User: The target is the HTH-type transcriptional regulator CysL from Flavobacteriales: MAALNESFKGSIRLGASTTVAQYVLPKHLALFKKKFPEIQSELKDGNTEHIENLLAESKIDLGIVEGQSKRQNIKYIPFTKDEIVLCTGINNPTIKKTEITLSELQKLPLVIREQGSGSLEVIVSALKNVNVKFSHLNIEMILESSKSIKSYLLHSNAFAFLSVHSIFKELKNNELKIIDIKDLSIERYFYFIIQQGGSNHLKELFLKFMNRDNFKL

The starting binder is this nanobody: QVQLVESGGGLVQAGGSLRLSCTASGRTFSKLSMAWFRQAPGKERDRVSAISFTGLLTWYHDSVKGRFTISRDNAKNTVYLQMNSLKPEDTAVYYCAATRRRRPESIEDYDYWGQGTQVTVSS

A model of the two together, with the target as the first chain:
Amino acid sequence: MAALNESFKGSIRLGASTTVAQYVLPKHLALFKKKFPEIQSELKDGNTEHIENLLAESKIDLGIVEGQSKRQNIKYIPFTKDEIVLCTGINNPTIKKTEITLSELQKLPLVIREQGSGSLEVIVSALKNVNVKFSHLNIEMILESSKSIKSYLLHSNAFAFLSVHSIFKELKNNELKIIDIKDLSIERYFYFIIQQGGSNHLKELFLKFMNRDNFKL
Amino acid sequence: QVQLVESGGGLVQAGGSLRLSCTASGRTFSKLSMAWFRQAPGKERDRVSAISFTGLLTWYHDSVKGRFTISRDNAKNTVYLQMNSLKPEDTAVYYCAATRRRRPESIEDYDYWGQGTQVTVSS
Repeated sequence: MAALNESFKGSIRLGASTTVAQYVLPKHLALFKKKFPEIQSELKDGNTEHIENLLAESKIDLGIVEGQSKRQNIKYIPFTKDEIVLCTGINNPTIKKTEITLSELQKLPLVIREQGSGSLEVIVSALKNVNVKFSHLNIEMILESSKSIKSYLLHSNAFAFLSVHSIFKELKNNELKIIDIKDLSIERYFYFIIQQGGSNHLKELFLKFMNRDNFKL
Repeated sequence: QVQLVESGGGLVQAGGSLRLSCTASGRTFSKLSMAWFRQAPGKERDRVSAISFTGLLTWYHDSVKGRFTISRDNAKNTVYLQMNSLKPEDTAVYYCAATRRRRPESIEDYDYWGQGTQVTVSS
């Protein structure tokens, strides 16, 4: 049997939005490192706007984000699907039913992400499409990570829109519950982002790895 | 107009496994939330498991949690129920159901139903 001769070396600088960095990408990074142990990787996290800026400034080779805006000179490649749901602590007494109306949503104390968040951008756009102005929501707190938001929800009667990727554990452990909203569903993709003309061959290797059968999208 | 066709039912000994499949006709499978229900003789039809249209969100009845796994393949218009560690209490007719609602709350929210497939678990 011929010896394996694919010995990739070097470094790749990755950036990801906070949801992707915390709940989606780490499993893939562990498997990538296992397959290519001589590639050094680093991951920077931040909101989508920050990661797009790092890419534009050539401070990262490849990014993974969520967002609907398309910046010039950045190529957006679909990676995987996501669903954003309204959730709250399992013991929150404010809503006992499993579905609410858009009118009821506007009265709930909400925790949201910061400006520049891809998740916030997607939520605002989805609400606009059903004629709900974001300024009419009752915003209780702004927190800069899904992890902080989840902790806040567990100690308050607040609600938040979160990626399903970020709450699988809390749903399984019966710590958070999902509240459906009549006539509103929020879907999005996570995207790889690359700068046109960038030349790090390891980004192409990483993209190929992410699309192989063991990571099939 | 969606037609659902179940397969994979049959007789199995306790502790065994079966995999149910449900194939949907039509072009809208990727927009449908899917579920498996079961009905034993003399009992109401109960939801066993559900899966969102993206496949990312699943739900399991407590009686099957840890033993059953729901999944979907949108390219094949198919939803699956992998049933492991089967018990005689799992004996029922299993129905595939679908809805355009993103988070159906009750059996009345499901618009499309298959004809059912019998699962019999013997001791």

Where is the site?

Expert: On the target, it spans the helical residues Val164, Phe168, Leu171 and Lys172, strand residues including Lys81, Asp82, Glu83, Ile178 and Glu187, and loop residues such as Thr98, Asp180 and Ser185. Numbering is sequential along each chain and follows no antibody scheme. All structures and outcomes here are computed predictions about the interface, not measurements.

User: The starting design is the first incumbent. Does binding rise after Thr54→Ile in its CDR2 and Arg102→Gln in its CDR3?

Expert: The start has no reliable pose, so the old contacts are unknown. Predicted binding stays about flat, and the incumbent remains. Ile54 lies against the target's Lys81, Asp82, Glu83 and Glu187, while Gln102 hydrogen-bonds to Glu83 and, through its backbone, to Asp180. These contacts bring no clear advantage.

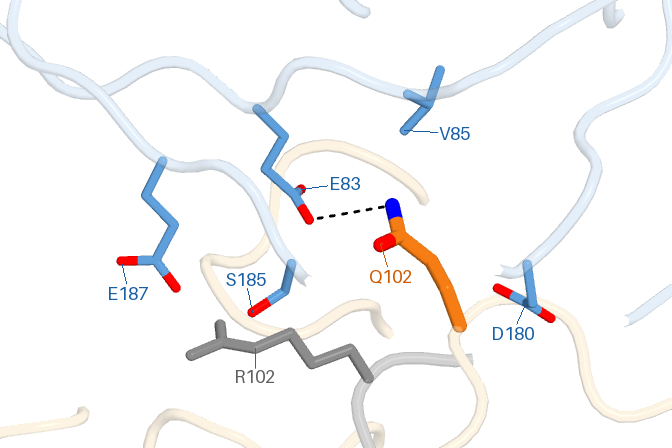
Binder edit Arg102→Gln, with the old side chain gray, the new one orange, and target residues including Glu83 and Asp180 blue. Here and below, any dashes link polar atoms that lie close in one sampled model; only those that persist from model to model count as bonds in the text.

User: Is binding better after Leu56→Ser in CDR2, or not?

Expert: It is predicted to be worse, so Leu56 stays. Neither design docks convincingly. Losing a hydrophobic side chain may be the cost, but no contacts confirm that.

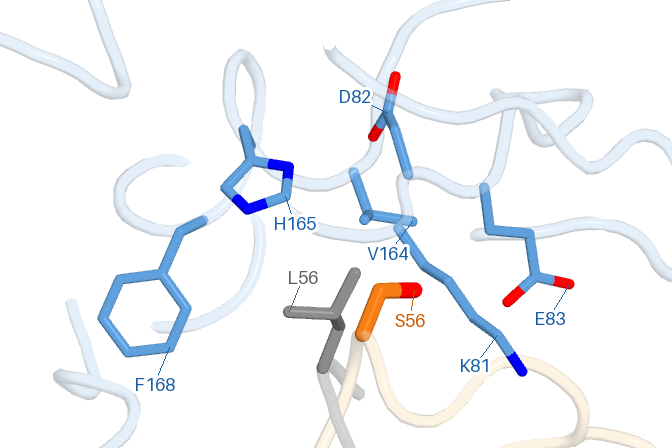
Binder edit Leu56→Ser near target Asp82, Glu83 and Val164.

User: Can Leu56→Val, with Arg103→Glu in CDR3, be regarded as beneficial?

Expert: No, the pair is predicted to be detrimental and is dropped. It shortens one side chain and reverses the charge of another, and with the pose still uncertain, neither can be singled out.

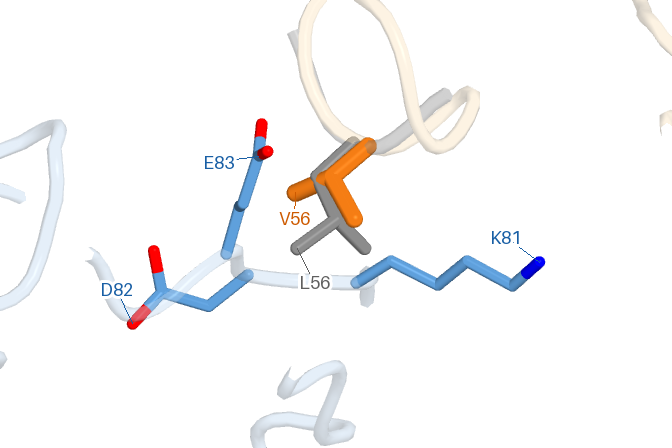
Binder edit Leu56→Val near target Lys81, Asp82 and Glu83, with the old binder laid onto the new pose.

User: How would you characterise the impact of Leu56→Thr and Arg103→Gln on the bound state?

Expert: The modelled bound state is destabilised, and the incumbent stands. Again there is no trustworthy pose. Serine, valine and threonine are all smaller than leucine, which hints that binder position 56 needs some reach, though only serine is tested alone.

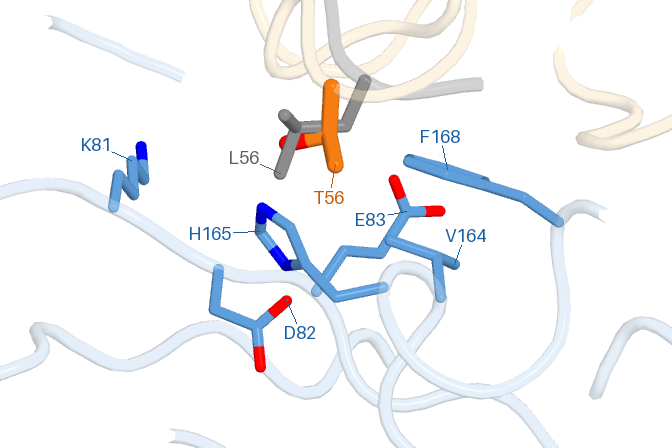
Binder edit Leu56→Thr near target Glu83, Val164 and Phe168.

User: Where does the CDR2 variant with Ser52→Phe and Thr54→Arg land relative to the incumbent?

Expert: Below it in the predictions, so neither edit is kept. Both put large side chains in place of small ones and might crowd the loop, but the placement is too uncertain to tell.

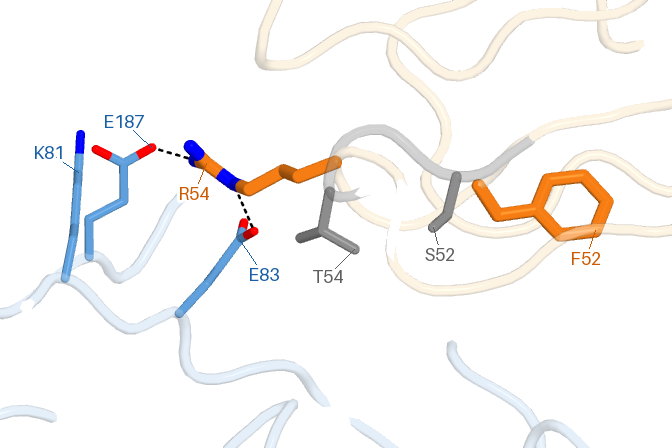
Binder edits Ser52→Phe and Thr54→Arg near target Lys81, Glu83 and Glu187, with the old binder laid onto the new pose.

User: What do Phe53→Gln and Leu56→Ile, both in CDR2, do to the strength of the complex?

Expert: Nothing notable is predicted, and the incumbent holds. The pose remains unresolved. Isoleucine preserves leucine's size and greasiness, and the ring of binder Phe53 may be dispensable, although opposing effects could also cancel.

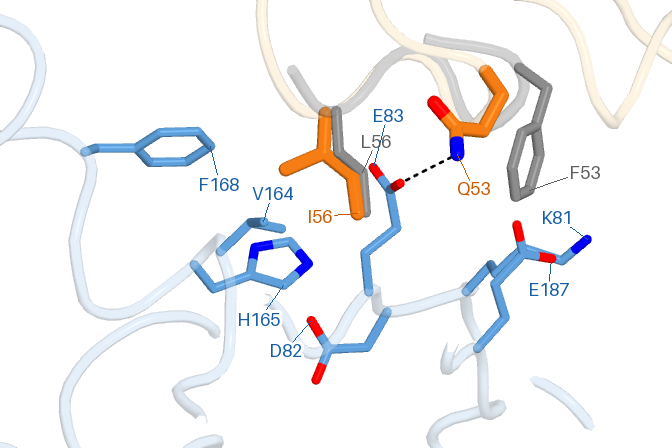
Binder edits Phe53→Gln and Leu56→Ile near target Glu83, Val164 and Glu187.

User: Determine whether binding rises after Phe53→His and Thr58→Ile in CDR2.

Expert: Yes, predicted binding rises, and this variant becomes the incumbent. It has a credible pose, with His53 hydrogen-bonding to the target's Ser185 and Glu187, while Ile58 makes no lasting contact. Histidine keeps a flat ring but adds polar nitrogens, which plausibly suit this acidic patch better than phenylalanine does. Because the edits arrive together, an indirect contribution from Ile58 remains possible.

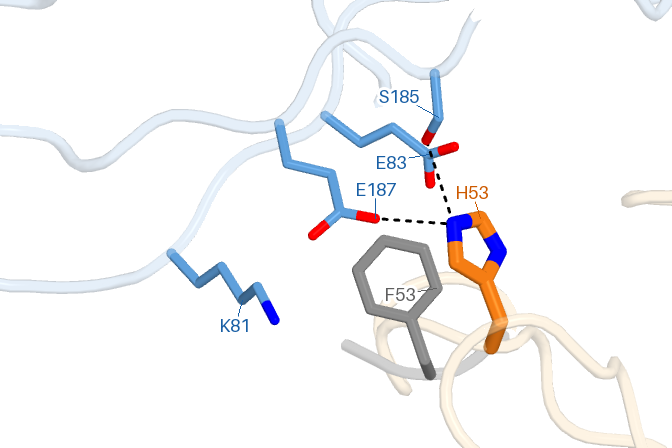
Binder edit Phe53→His near target Ser185 and Glu187.

User: Is binding better after Thr54→Tyr and Leu56→Tyr, or not?

Expert: In the incumbent, Thr54 hydrogen-bonds to the target's Glu83 and rests against it and Glu187. Leu56 touches the target's Asp82, Glu83, Val164 and His165. With the tyrosines, predicted binding is far worse, and both are discarded. The variant has no dependable pose, perhaps because the large rings cannot fit where CDR2 approaches the target so closely.

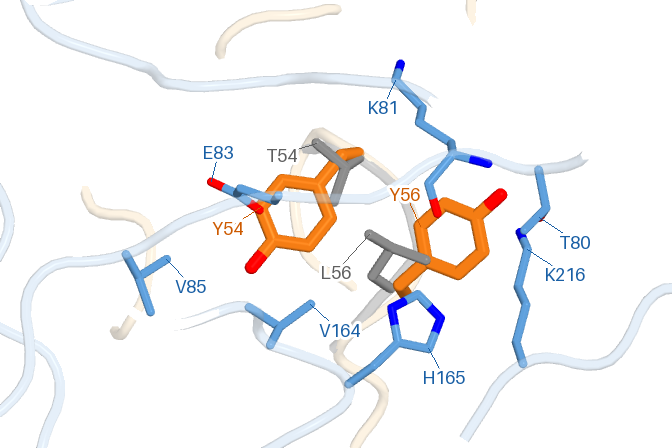
Binder edits Thr54→Tyr and Leu56→Tyr near target Glu83, Val164 and His165, with the variant laid onto the earlier design's pose.

User: Can Arg103→Trp in CDR3 be regarded as beneficial for engaging the target?

Expert: Arg103 only grazes the target's Leu171 and Ile178. The edit is predicted to be highly beneficial, giving a new incumbent. Trp103 packs against those same residues, and its broad ring probably covers their hydrophobic surface better than a flexible, charged arginine can.

Other contacts shift too. Binder Leu57 gains target Leu171, binder Arg102 trades packing against target Glu83 and Val85 for Ile178, and binder Leu56 leaves target His165. The framework's Lys65 also comes near the target's Lys172, a possible repulsion.

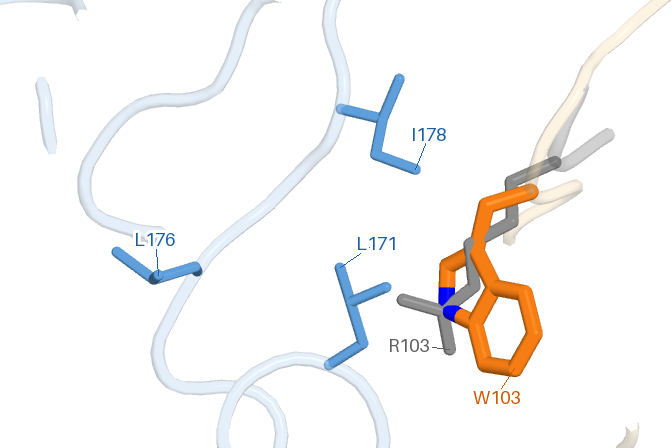
Binder edit Arg103→Trp near target Leu171, Leu176 and Ile178.

User: How would you characterise the impact of Leu56→Tyr alone?

Expert: Leu56 now sits against the target's Lys81, Asp82, Glu83 and Val164. Tyrosine destabilises the modelled bound state, so leucine stays. Tyr56 keeps the strand contacts but loses Val164, and a new contact between binder Glu105 and target Lys177 does not compensate. Leucine's shape seems better suited to bridging strand and helix.

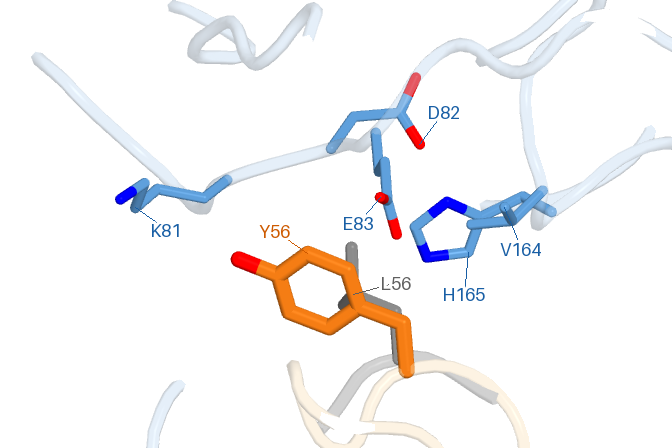
Binder edit Leu56→Tyr near target Lys81, Asp82, Glu83 and Val164.

User: Where does the Arg102→Met variant land relative to the incumbent?

Expert: Arg102 forms salt bridges with the target's Glu83 and Asp180, leans on Ile178, and hydrogen-bonds to Ser185 and the backbone of Leu184. The variant is predicted to land below the incumbent and is set aside. Met102 packs against target Glu83, Val85 and Ile178, and its backbone hydrogen-bonds to Asp180, but the salt bridges are gone. Packing apparently cannot replace a positive charge between these acidic residues.

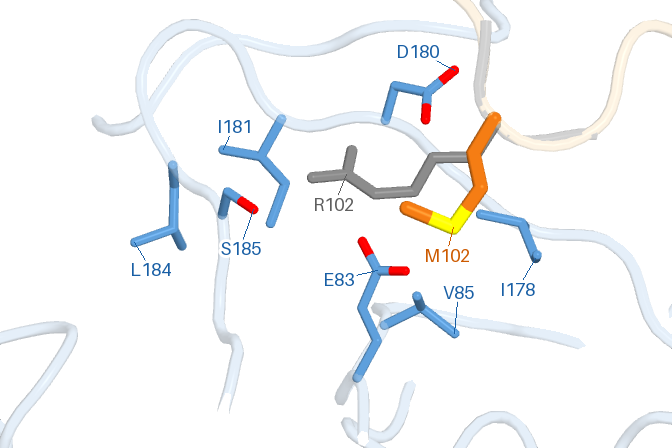
Binder edit Arg102→Met near target Glu83, Val85, Ile178 and Asp180.

User: What does Leu57→Ile in CDR2 do to the strength of the complex?

Expert: Leu57 covers Val164, Phe168 and Leu171 on the target's helical face. The edit does nothing notable to computed strength, so it is not adopted. Ile57 touches the same residues, suggesting that the patch accepts either branching pattern. Binder Arg101 gains a hydrogen bond to the backbone of target Ile178, and binder Glu105 meets target Lys177, without evident benefit.

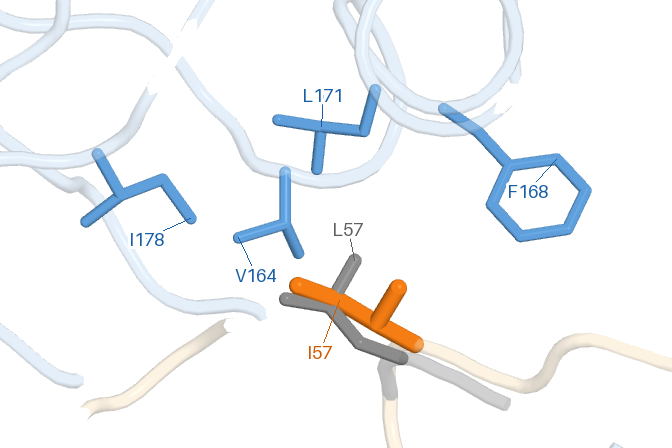
Binder edit Leu57→Ile near target Val164, Phe168 and Leu171.

User: Determine whether binding rises after Thr54→Asn and Arg102→Lys.

Expert: Thr54 still hydrogen-bonds to target Glu83 and touches Glu187, and Arg102 still bridges target Glu83 and Asp180. Predicted binding does rise, and both edits enter the incumbent. Asn54 hydrogen-bonds to Glu187 as well as Glu83. Lys102 keeps the Glu83 salt bridge, packs along the target's Glu83, Ile178 and Asp180, and makes a backbone hydrogen bond to Asp180. Binder Arg101 also gains a hydrogen bond to the Ile178 backbone.

The amide may serve the neighbouring glutamates better while lysine preserves the useful charge, but neither edit can take the credit alone.

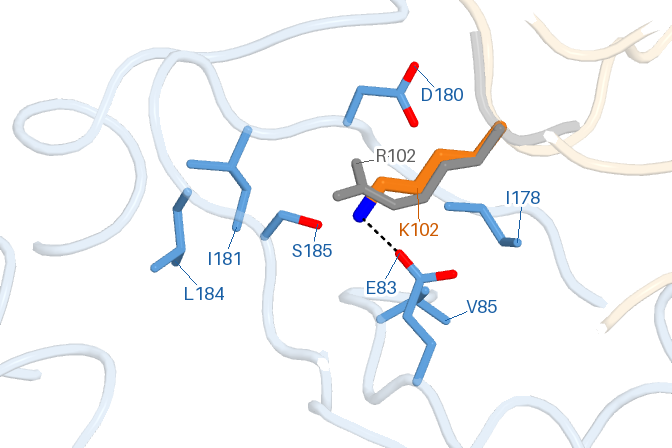
Binder edit Arg102→Lys near target Glu83, Ile178 and Asp180.

User: Is binding better after Asp109→Glu and Tyr110→Phe in CDR3, or not?

Expert: Neither old residue touches the target consistently. Predicted binding is essentially unchanged, and the incumbent stays. Glu109 just brushes target Thr98, and Phe110 finds no stable partner, so these conservative edits are probably too peripheral to matter. Elsewhere, binder Arg101 gains a salt bridge with target Asp180, while binder Lys102 gains a hydrogen bond to target Ser185 and loses its packing against Glu83.

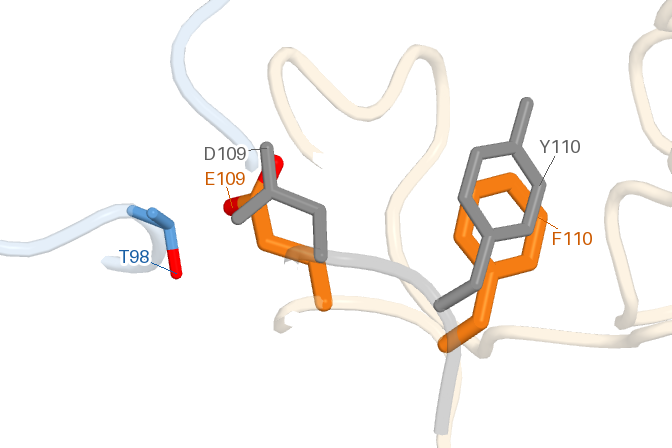
Binder edits Asp109→Glu and Tyr110→Phe, with target Thr98.

User: Can Arg101→Asn in CDR3 be regarded as beneficial?

Expert: Arg101 rests on the target's Thr98 and hydrogen-bonds to the backbone of Ile178. The edit is predicted to be detrimental, so arginine is retained. Asn101 only skims target Thr98 and Asp180, and is probably too short to reproduce arginine's contacts.

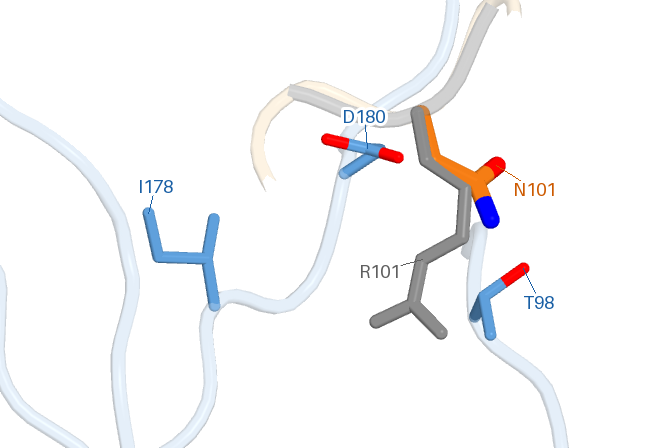
Binder edit Arg101→Asn near target Thr98, Ile178 and Asp180.

User: How would you characterise the impact of Leu56→Tyr with Leu57→Val?

Expert: Leu56 contacts the target's Asp82, Glu83 and Val164, and Leu57 its Val164, Phe168 and Leu171. The modelled bound state is greatly destabilised, and the incumbent remains. No reliable pose emerges. Tyrosine is already unfavourable alone at position 56, and shortening its neighbour may further loosen the hold on the helical face, though valine's share is not isolated.

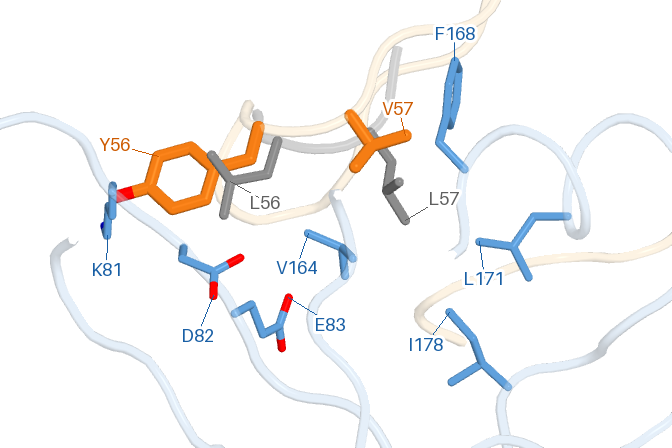
Binder edits Leu56→Tyr and Leu57→Val near target Val164, Phe168 and Leu171, with the variant laid onto the earlier design's pose.

User: Which design is best overall?

Expert: It is this one: QVQLVESGGGLVQAGGSLRLSCTASGRTFSKLSMAWFRQAPGKERDRVSAISHNGLLIWYHDSVKGRFTISRDNAKNTVYLQMNSLKPEDTAVYYCAATRRKWPESIEDYDYWGQGTQVTVSS

It carries Phe53→His, Thr54→Asn, Thr58→Ile, Arg102→Lys and Arg103→Trp. Its predicted binding is far better than the start's, with moderate confidence in the modelled interface.

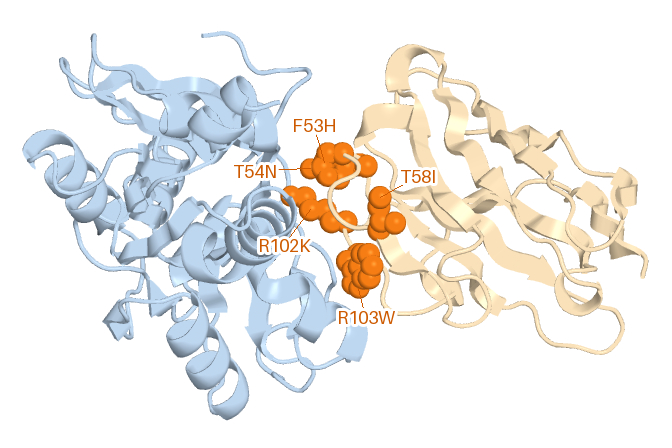
The whole final complex, with the target pale blue, the binder pale orange, and side chains that differ from the start as orange spheres.

User: What does this target want from a binder?

Expert: The predictions favor hydrogen-bond donors and positive charge facing the target's acidic strands. In the best design, binder His53 bonds to target Glu83, Asn54 to Glu83 and Glu187, and Lys102 forms a salt bridge with Glu83. A long arginine at binder position 101 reaches target Thr98 and the Ile178 backbone.

They also favor hydrophobic cover for the target's Val164, Phe168, Leu171 and Ile178. On the binder, that means leucine at 56, leucine or isoleucine at 57, and tryptophan at 103, the clearest gain from a single edit. Binder Trp59 and Glu105 add packing against target Lys172 and Lys177 respectively, though no variant tests them.

The predictions argue against serine or tyrosine at binder position 56, asparagine at 101, and giving up the charge at 102 for methionine. Bulky residues at 54 also look risky, although that evidence comes only from paired edits.